Scientist: What surface of the target does this nanobody cover?

Colleague: The target is the protein component of ribonuclease P from Planctomycetota. The nanobody lays its CDR3 loop across a group of strands and the adjoining helices and loops, a surface mixing hydrophobic, polar and basic side chains. All structures and binding changes here are computed predictions, not observations.

Scientist: These are the sequences, each numbered sequentially rather than by an antibody scheme.

Target: MTARMRFPKTRRLSGNKAFDAVFAAKRSASNRLLVVYALKNSLSYSRLGISVSRRIGSAVRRNRIKRLIREAFRLERDQLPAGYDFVCVARASEKPLLADYRKALVTVAARAIASKASPRREKNTPEG

Starting nanobody: QVQLQESGGGLVQAGGSLTLSCAVSGLDFDESSMGWFRQAPGKEREFVAAISSDGGSTYYTDSVKGRFTISRDNAKNTVFLQMNSLKPEDTAVYYCAAPNFDLEDLAYDKRLYHYWGQGTQVTVSS

The two are predicted to dock like this:
Amino acid sequence: MTARMRFPKTRRLSGNKAFDAVFAAKRSASNRLLVVYALKNSLSYSRLGISVSRRIGSAVRRNRIKRLIREAFRLERDQLPAGYDFVCVARASEKPLLADYRKALVTVAARAIASKASPRREKNTPEG
Amino acid sequence: QVQLQESGGGLVQAGGSLTLSCAVSGLDFDESSMGWFRQAPGKEREFVAAISSDGGSTYYTDSVKGRFTISRDNAKNTVFLQMNSLKPEDTAVYYCAAPNFDLEDLAYDKRLYHYWGQGTQVTVSS
């Protein structure tokens, strides 16, 4: 029963037009690991696009970051809102773990959806 | 309502200097990175410089390093671009831009800037 833990190509957002549409919605939030942009879609499920700058490092390092964010998305599928196209923009960070991305993705994606393209960023509050 | 208003553009001889200003209203300026971009005729808008919300970090495209300096005055909600040793290749419309949060190492990515000014023309004659 591992099929629901896979990341099929239908859940992947790719291509400049798709990314530009999500950025143009101007619905976003950030923390120290990620900036997440969101656009409501017409599907029963969410899709994920990942942007990792060449300035972050080598292709090997960038691909590792992409794999971690994809895995976080798969693992947190039930905690993440359905029906959105998300674009995650990775920040430079020292050795983030999968658990770090899992927590960041759930938190920041929820905040991005709640955003009204607000001119003011809300502060993150640590969980006590 | 977010408004970004550039000023200070004009005609200047090669080797000269010019200071651009951008007055910002309607956003939480103290919590936002600010950036400068430029667009030459027939070319894509390109990153020039950016500054973090507290002024502690600055970023420059390679072609302007050592010649351009970005700064900000948070009391006046204004960002500046000091341009020295100007070259004809610097001729462009210069745009001020803001994302309304800090970008840091993401500052070069124009897709992340939500708000843009109308631009100010800089022309460098040889």

Each design is compared with the baseline, the best so far. What does E31R do in CDR1?

Colleague: It is expected to enhance affinity, and it joins the baseline. Neither the binder's glutamate nor the new arginine holds a steady contact with the target, so the contacts don't explain the gain.

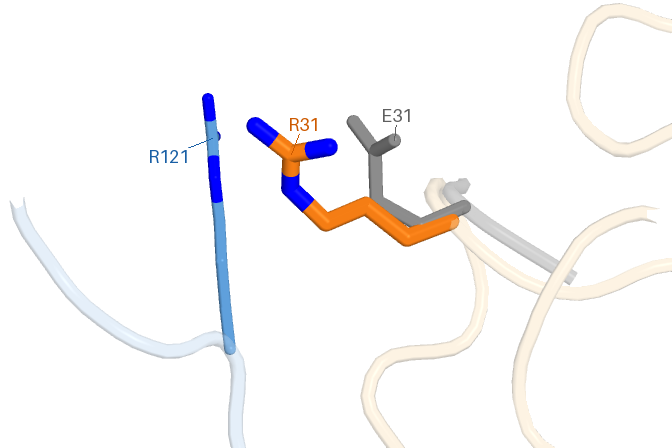
E31R near target Arg121, with the old side chain gray, the new one orange and target residues blue. Here and below, any dashes link polar atoms that lie close in one sampled model; the text follows the consensus of the predictions, so the two can differ.

Scientist: And P99V, in CDR3?

Colleague: Predicted affinity increases, so this replacement is kept too. Neither residue has a lasting target contact, but the pose shifts and binder Glu104 gains a salt bridge with target Arg91. Removing proline's backbone constraint may let the loop settle differently.

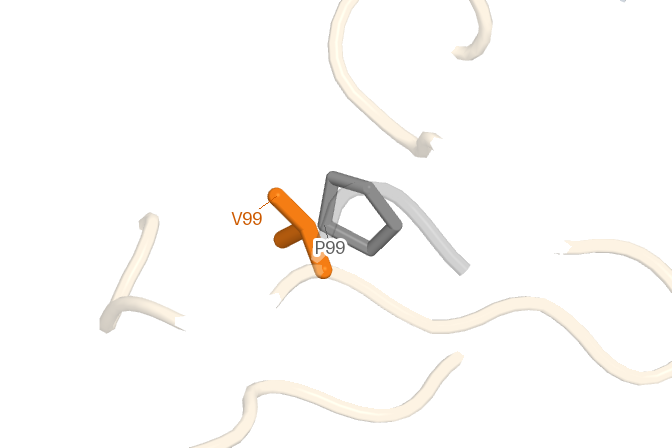
P99V, with no target residue close enough to draw.

Scientist: What happens with L106Y?

Colleague: Predicted affinity decreases sharply. Binder Leu106 rests against target Val35, Val89 and Arg91. Tyrosine reaches the backbone of target Ser53 and Ala90, but the pose moves. Despite some new contacts, binder Leu103, Asp105 and Arg111 lose their hydrogen bonds to target Arg91, Ala92 and Ser51, respectively. The ring seems too bulky to fit without disturbing its neighbors.

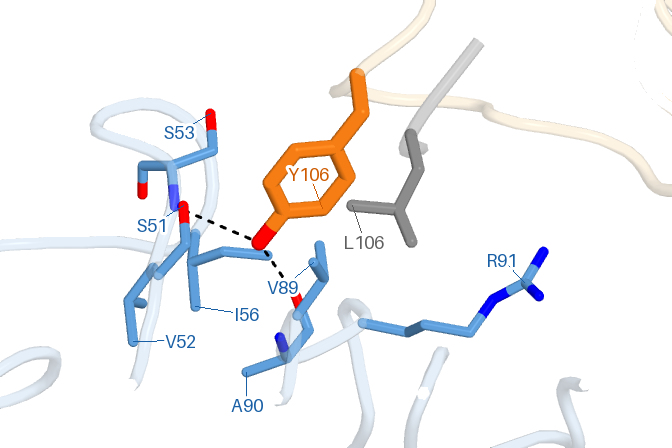
L106Y among target Ser53, Val89, Ala90 and Arg91.

Scientist: How does L112V fare?

Colleague: It is expected to reduce affinity greatly. Binder Leu112 sits against target Phe23, Tyr37 and Val89. Valine keeps the backbone hydrogen bond and contact with Tyr37 but loses the other two residues. The pose shifts, and binder His114 lets go of Tyr37. Valine is probably too short to span this hydrophobic patch.

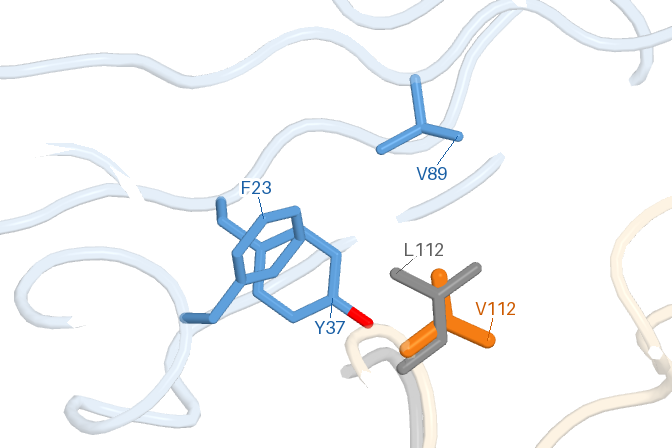
L112V beside target Phe23, Tyr37 and Val89.

Scientist: What about Y108S, R111Y, L112F and Y115W together?

Colleague: Predicted affinity falls steeply, with no reliable pose to inspect. In the baseline, binder Tyr108 engages target Ser53 and Arg55, binder Arg111 meets target Phe23 and Ser51, and Leu112 covers its hydrophobic patch. Binder Tyr115 has no steady contact. Three interacting side chains change at once, so no single replacement can be blamed.

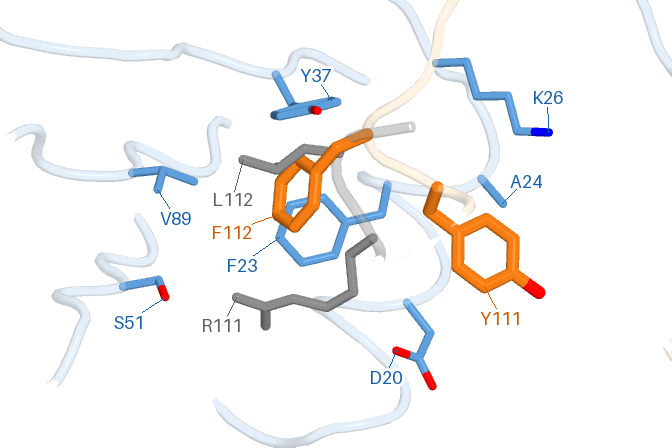
L112F and R111Y near target Phe23, Tyr37, Ser51 and Val89.

Scientist: And the combination of L103I, D105L, L106I and R111V?

Colleague: A large decrease in affinity is predicted, and the binder cannot be placed with confidence. Binder Asp105 and Arg111 give up the polar groups that bond to the target's Ala92 backbone and Ser51. Both leucines, which meet target Arg91, become isoleucines, branching closer to the backbone. Lost hydrogen bonds or altered shape could be responsible.

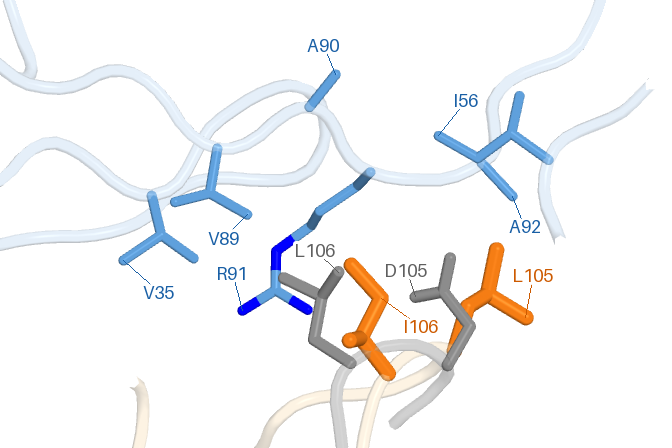
D105L and L106I laid onto the baseline pose, near target Val35, Val89, Arg91 and Ala92.

Scientist: What comes of R31E, S53R, E104N and Y108H?

Colleague: Together they are expected to enhance affinity, and all four enter the baseline, returning binder position 31 to glutamate. Neither that position nor binder position 53, in CDR2, has a steady target contact before or after. Binder Asn104 only grazes target Arg91, giving up the salt bridge. Binder His108 still leans on target Arg55 but lacks tyrosine's hydrogen bond to target Ser53. These losses don't account for the gain, and no one replacement can take the credit.

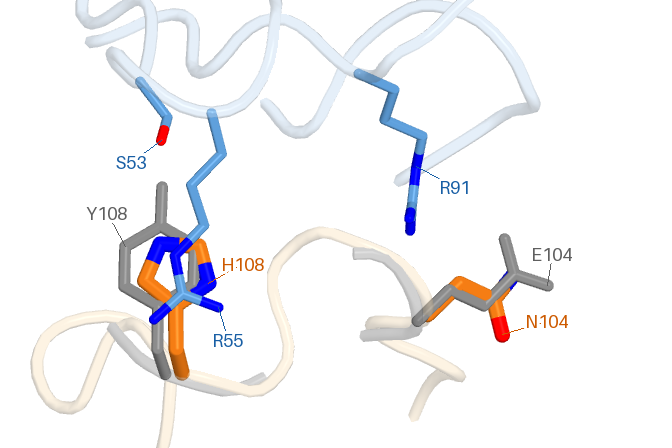
Y108H and E104N with target Ser53, Arg55 and Arg91.

Scientist: How about D102W, H108D, L112K and H114S?

Colleague: That set is expected to reduce affinity heavily, and its pose is uncertain. Lysine brings a charge to the hydrophobic position 112. Serine removes the ring of binder His114, which engages target Lys26, Ser28 and Tyr37. Binder positions 102 and 108, which meet target Arg91 and Arg55, change too, so the causes cannot be separated.

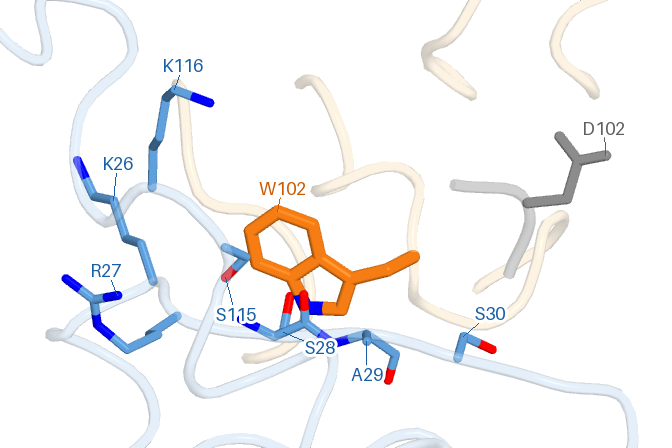
D102W laid onto the baseline pose, near target Lys26, Arg27, Ser28, Ala29 and Ser30.

Scientist: What does F101I do by itself?

Colleague: Predicted affinity decreases. Binder Phe101 lies against target Ser30 and Val35, whereas isoleucine touches Ser28 instead. The pose shifts, and although binder Tyr115 picks up target Lys26, binder Val2 leaves target Pro119, binder Asp105 lies less closely against target Ala92, and binder His114 loses its hydrogen bond to target Tyr37. The flat ring may help seat the loop.

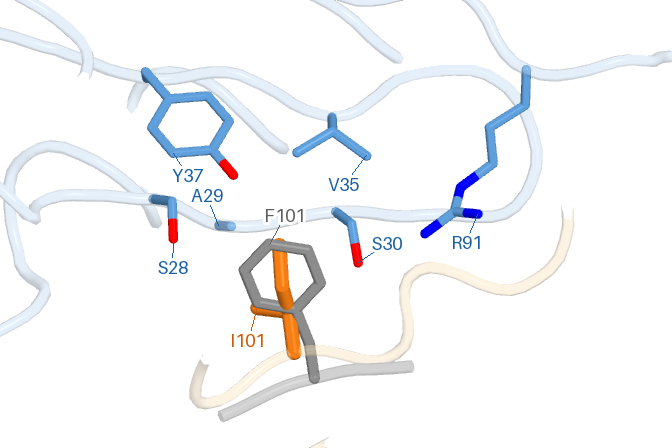
F101I near target Ser28, Ser30 and Val35.

Scientist: And a larger ring, F101W?

Colleague: This replacement is expected to reduce affinity. Tryptophan keeps target Ser30 and Val35, and binder Asp105 gains contact with target Arg91. However, the binder's Val2 loses target Pro119, and its His114 loses a hydrogen bond to target Ser28. Being aromatic is apparently not enough, and size may matter too.

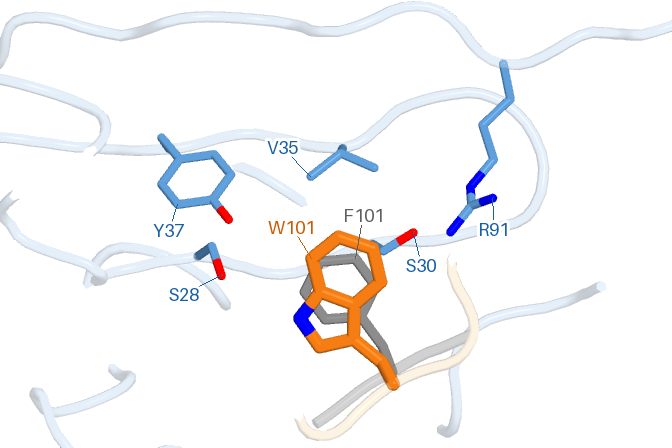
F101W near target Ser28, Ser30 and Val35.

Scientist: Where does F101L come out?

Colleague: Here too, predicted affinity decreases. Like isoleucine, leucine trades target Ser30 and Val35 for Ser28, with the same losses at binder Val2, Asp105 and His114. Taken together, these designs suggest that phenylalanine's particular size and shape suit the spot.

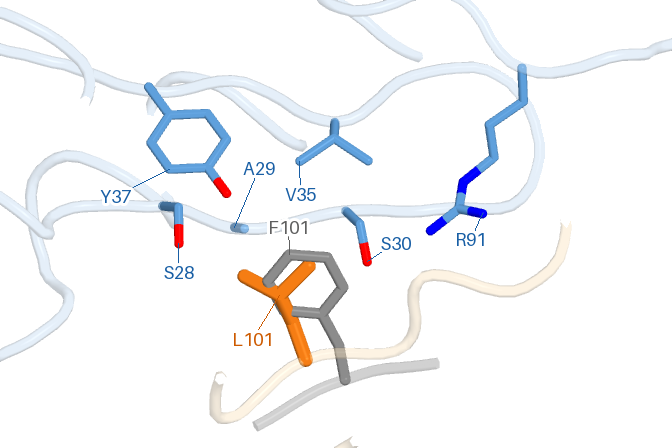
F101L near target Ser28, Ser30 and Val35.

Scientist: What is the result of L106R?

Colleague: Predicted affinity drops sharply, and no dependable pose emerges. The binder's leucine contacts target Val89 and Arg91, so arginine would put a long, positive side chain beside a hydrophobic residue and another positive charge. That mismatch is a plausible cause.

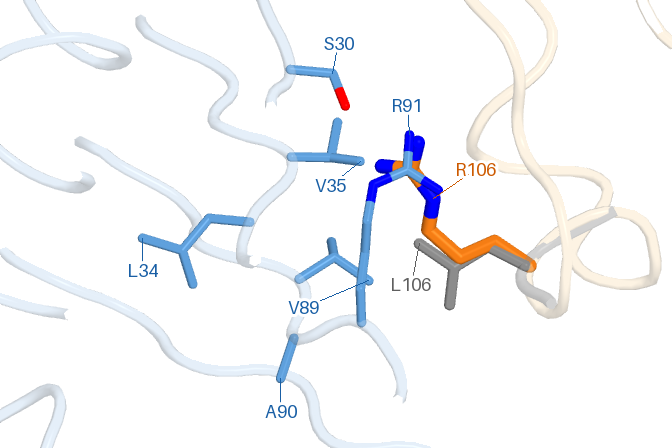
L106R laid onto the baseline pose, near target Val35, Val89 and Arg91.

Scientist: Does D102Q change anything?

Colleague: It is expected to reduce affinity. Binder Asp102 bonds to target Arg91 through its own backbone, and glutamine preserves that. Binder His108 gains a hydrogen bond to target Ser53, but binder Phe101 loses target Ser30 and binder His114 loses its bond to target Ser28. Aspartate may help shape the loop, or its charge may suit this basic target.

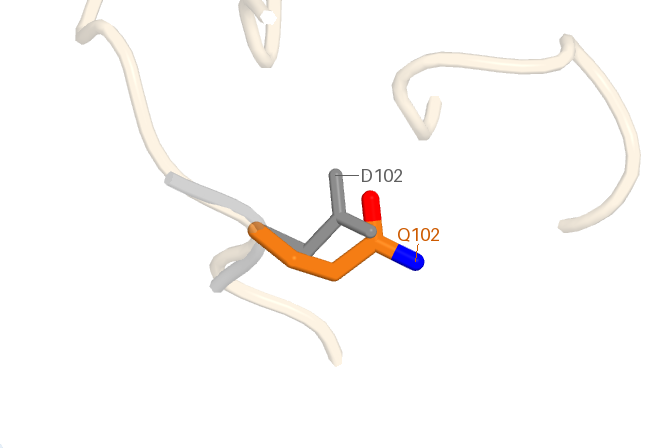
D102Q, with no target residue near enough to show.

Scientist: And D102G?

Colleague: Predicted affinity decreases greatly, with the binder's placement left in doubt. Glycine could in principle make the same backbone bond to target Arg91, but it removes the side chain and adds flexibility. As with glutamine, the aspartate seems to matter beyond that one bond.

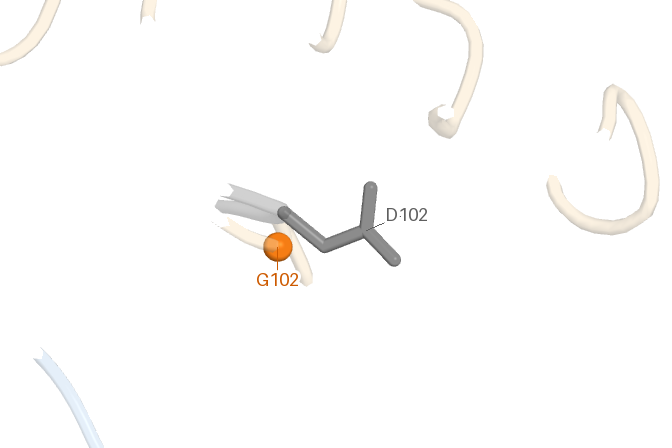
D102G laid onto the baseline pose, with no target residue in drawing range.

Scientist: What about E31D?

Colleague: Predicted affinity is essentially unchanged, and the baseline keeps glutamate. Both binder side chains are acidic and neither holds a steady target contact, which fits a neutral result.

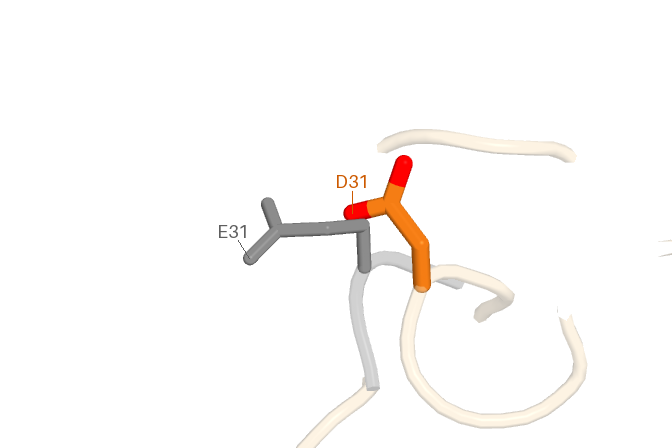
E31D, with no target residue close enough to draw.

Scientist: How does L106E turn out?

Colleague: It is expected to reduce affinity greatly. The new glutamate forms a salt bridge with target Arg91 and a hydrogen bond to the target's Ala92 backbone, but binder Asp105 loses those very interactions. Leucine's contact with target Val89 also goes. Glutamate appears merely to take over its neighbor's role while abandoning the hydrophobic one.

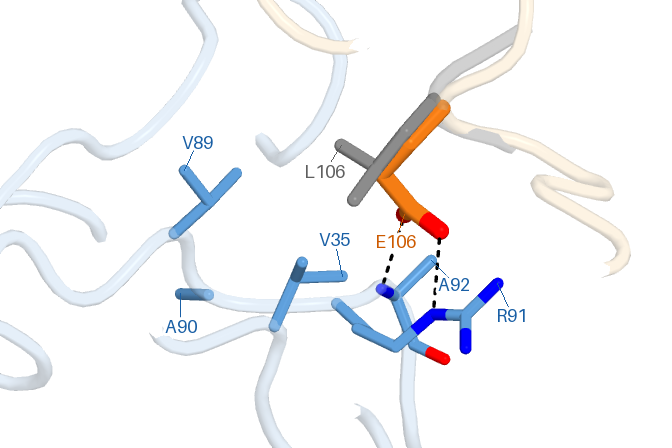
L106E beside target Val89, Arg91 and Ala92.

Scientist: And L106Y on the present baseline?

Colleague: Predicted affinity again decreases sharply. Tyrosine bonds to the backbone of target Ser51, Ser53 and Ala90 and keeps leucine's contact with Val89. Yet the pose shifts, binder Leu103 and Asp105 lose their bonds to target Arg91, and Asp105 loses its bond to target Ala92. The new hydrogen bonds evidently don't compensate.

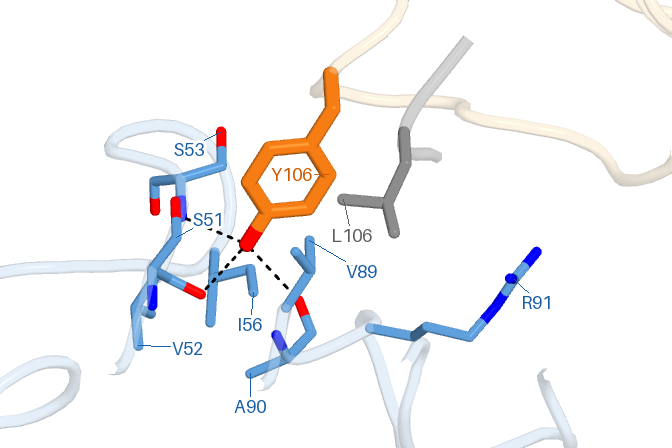
L106Y among target Ser51, Val52, Ser53, Val89, Ala90 and Arg91.

Scientist: Which design is best overall?

Colleague: The one carrying P99V, S53R, E104N and Y108H. Its predicted affinity is far higher than at the start, and its interface is modelled with confidence.

Final nanobody: QVQLQESGGGLVQAGGSLTLSCAVSGLDFDESSMGWFRQAPGKEREFVAAISRDGGSTYYTDSVKGRFTISRDNAKNTVFLQMNSLKPEDTAVYYCAAVNFDLNDLAHDKRLYHYWGQGTQVTVSS

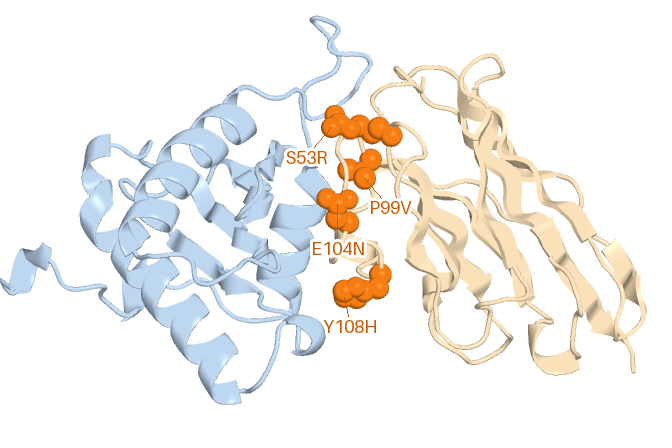
The final complex, with the target pale blue, the binder pale orange and side chains that differ from the start as orange spheres.

Scientist: So what does this target want from a binder?

Colleague: The predictions favor a CDR3 with closely fitted hydrophobic side chains: leucine at 112 for target Phe23, Tyr37 and Val89, leucine at 106 for target Val89 and Arg91, and phenylalanine at 101 for target Ser30 and Val35.

Polar contacts surround them. Target Arg91 bonds to the binder backbone at 102, where aspartate is preferred, and at 103, and pairs with binder Asp105. Binder Arg111 reaches target Phe23 and Ser51, binder His114 holds target Lys26, Ser28 and Tyr37, and binder His108 meets target Arg55. Positions 103, 105, 108, 111 and 114 change only in groups, so their needs are less certain.

The predictions argue against shortening Leu112, putting charge or a bulky ring at 106, exchanging Phe101 for an aliphatic or larger side chain, and trading Asp102 for glutamine or glycine. They favor preserving that core and looking for gains around it, as with valine at 99.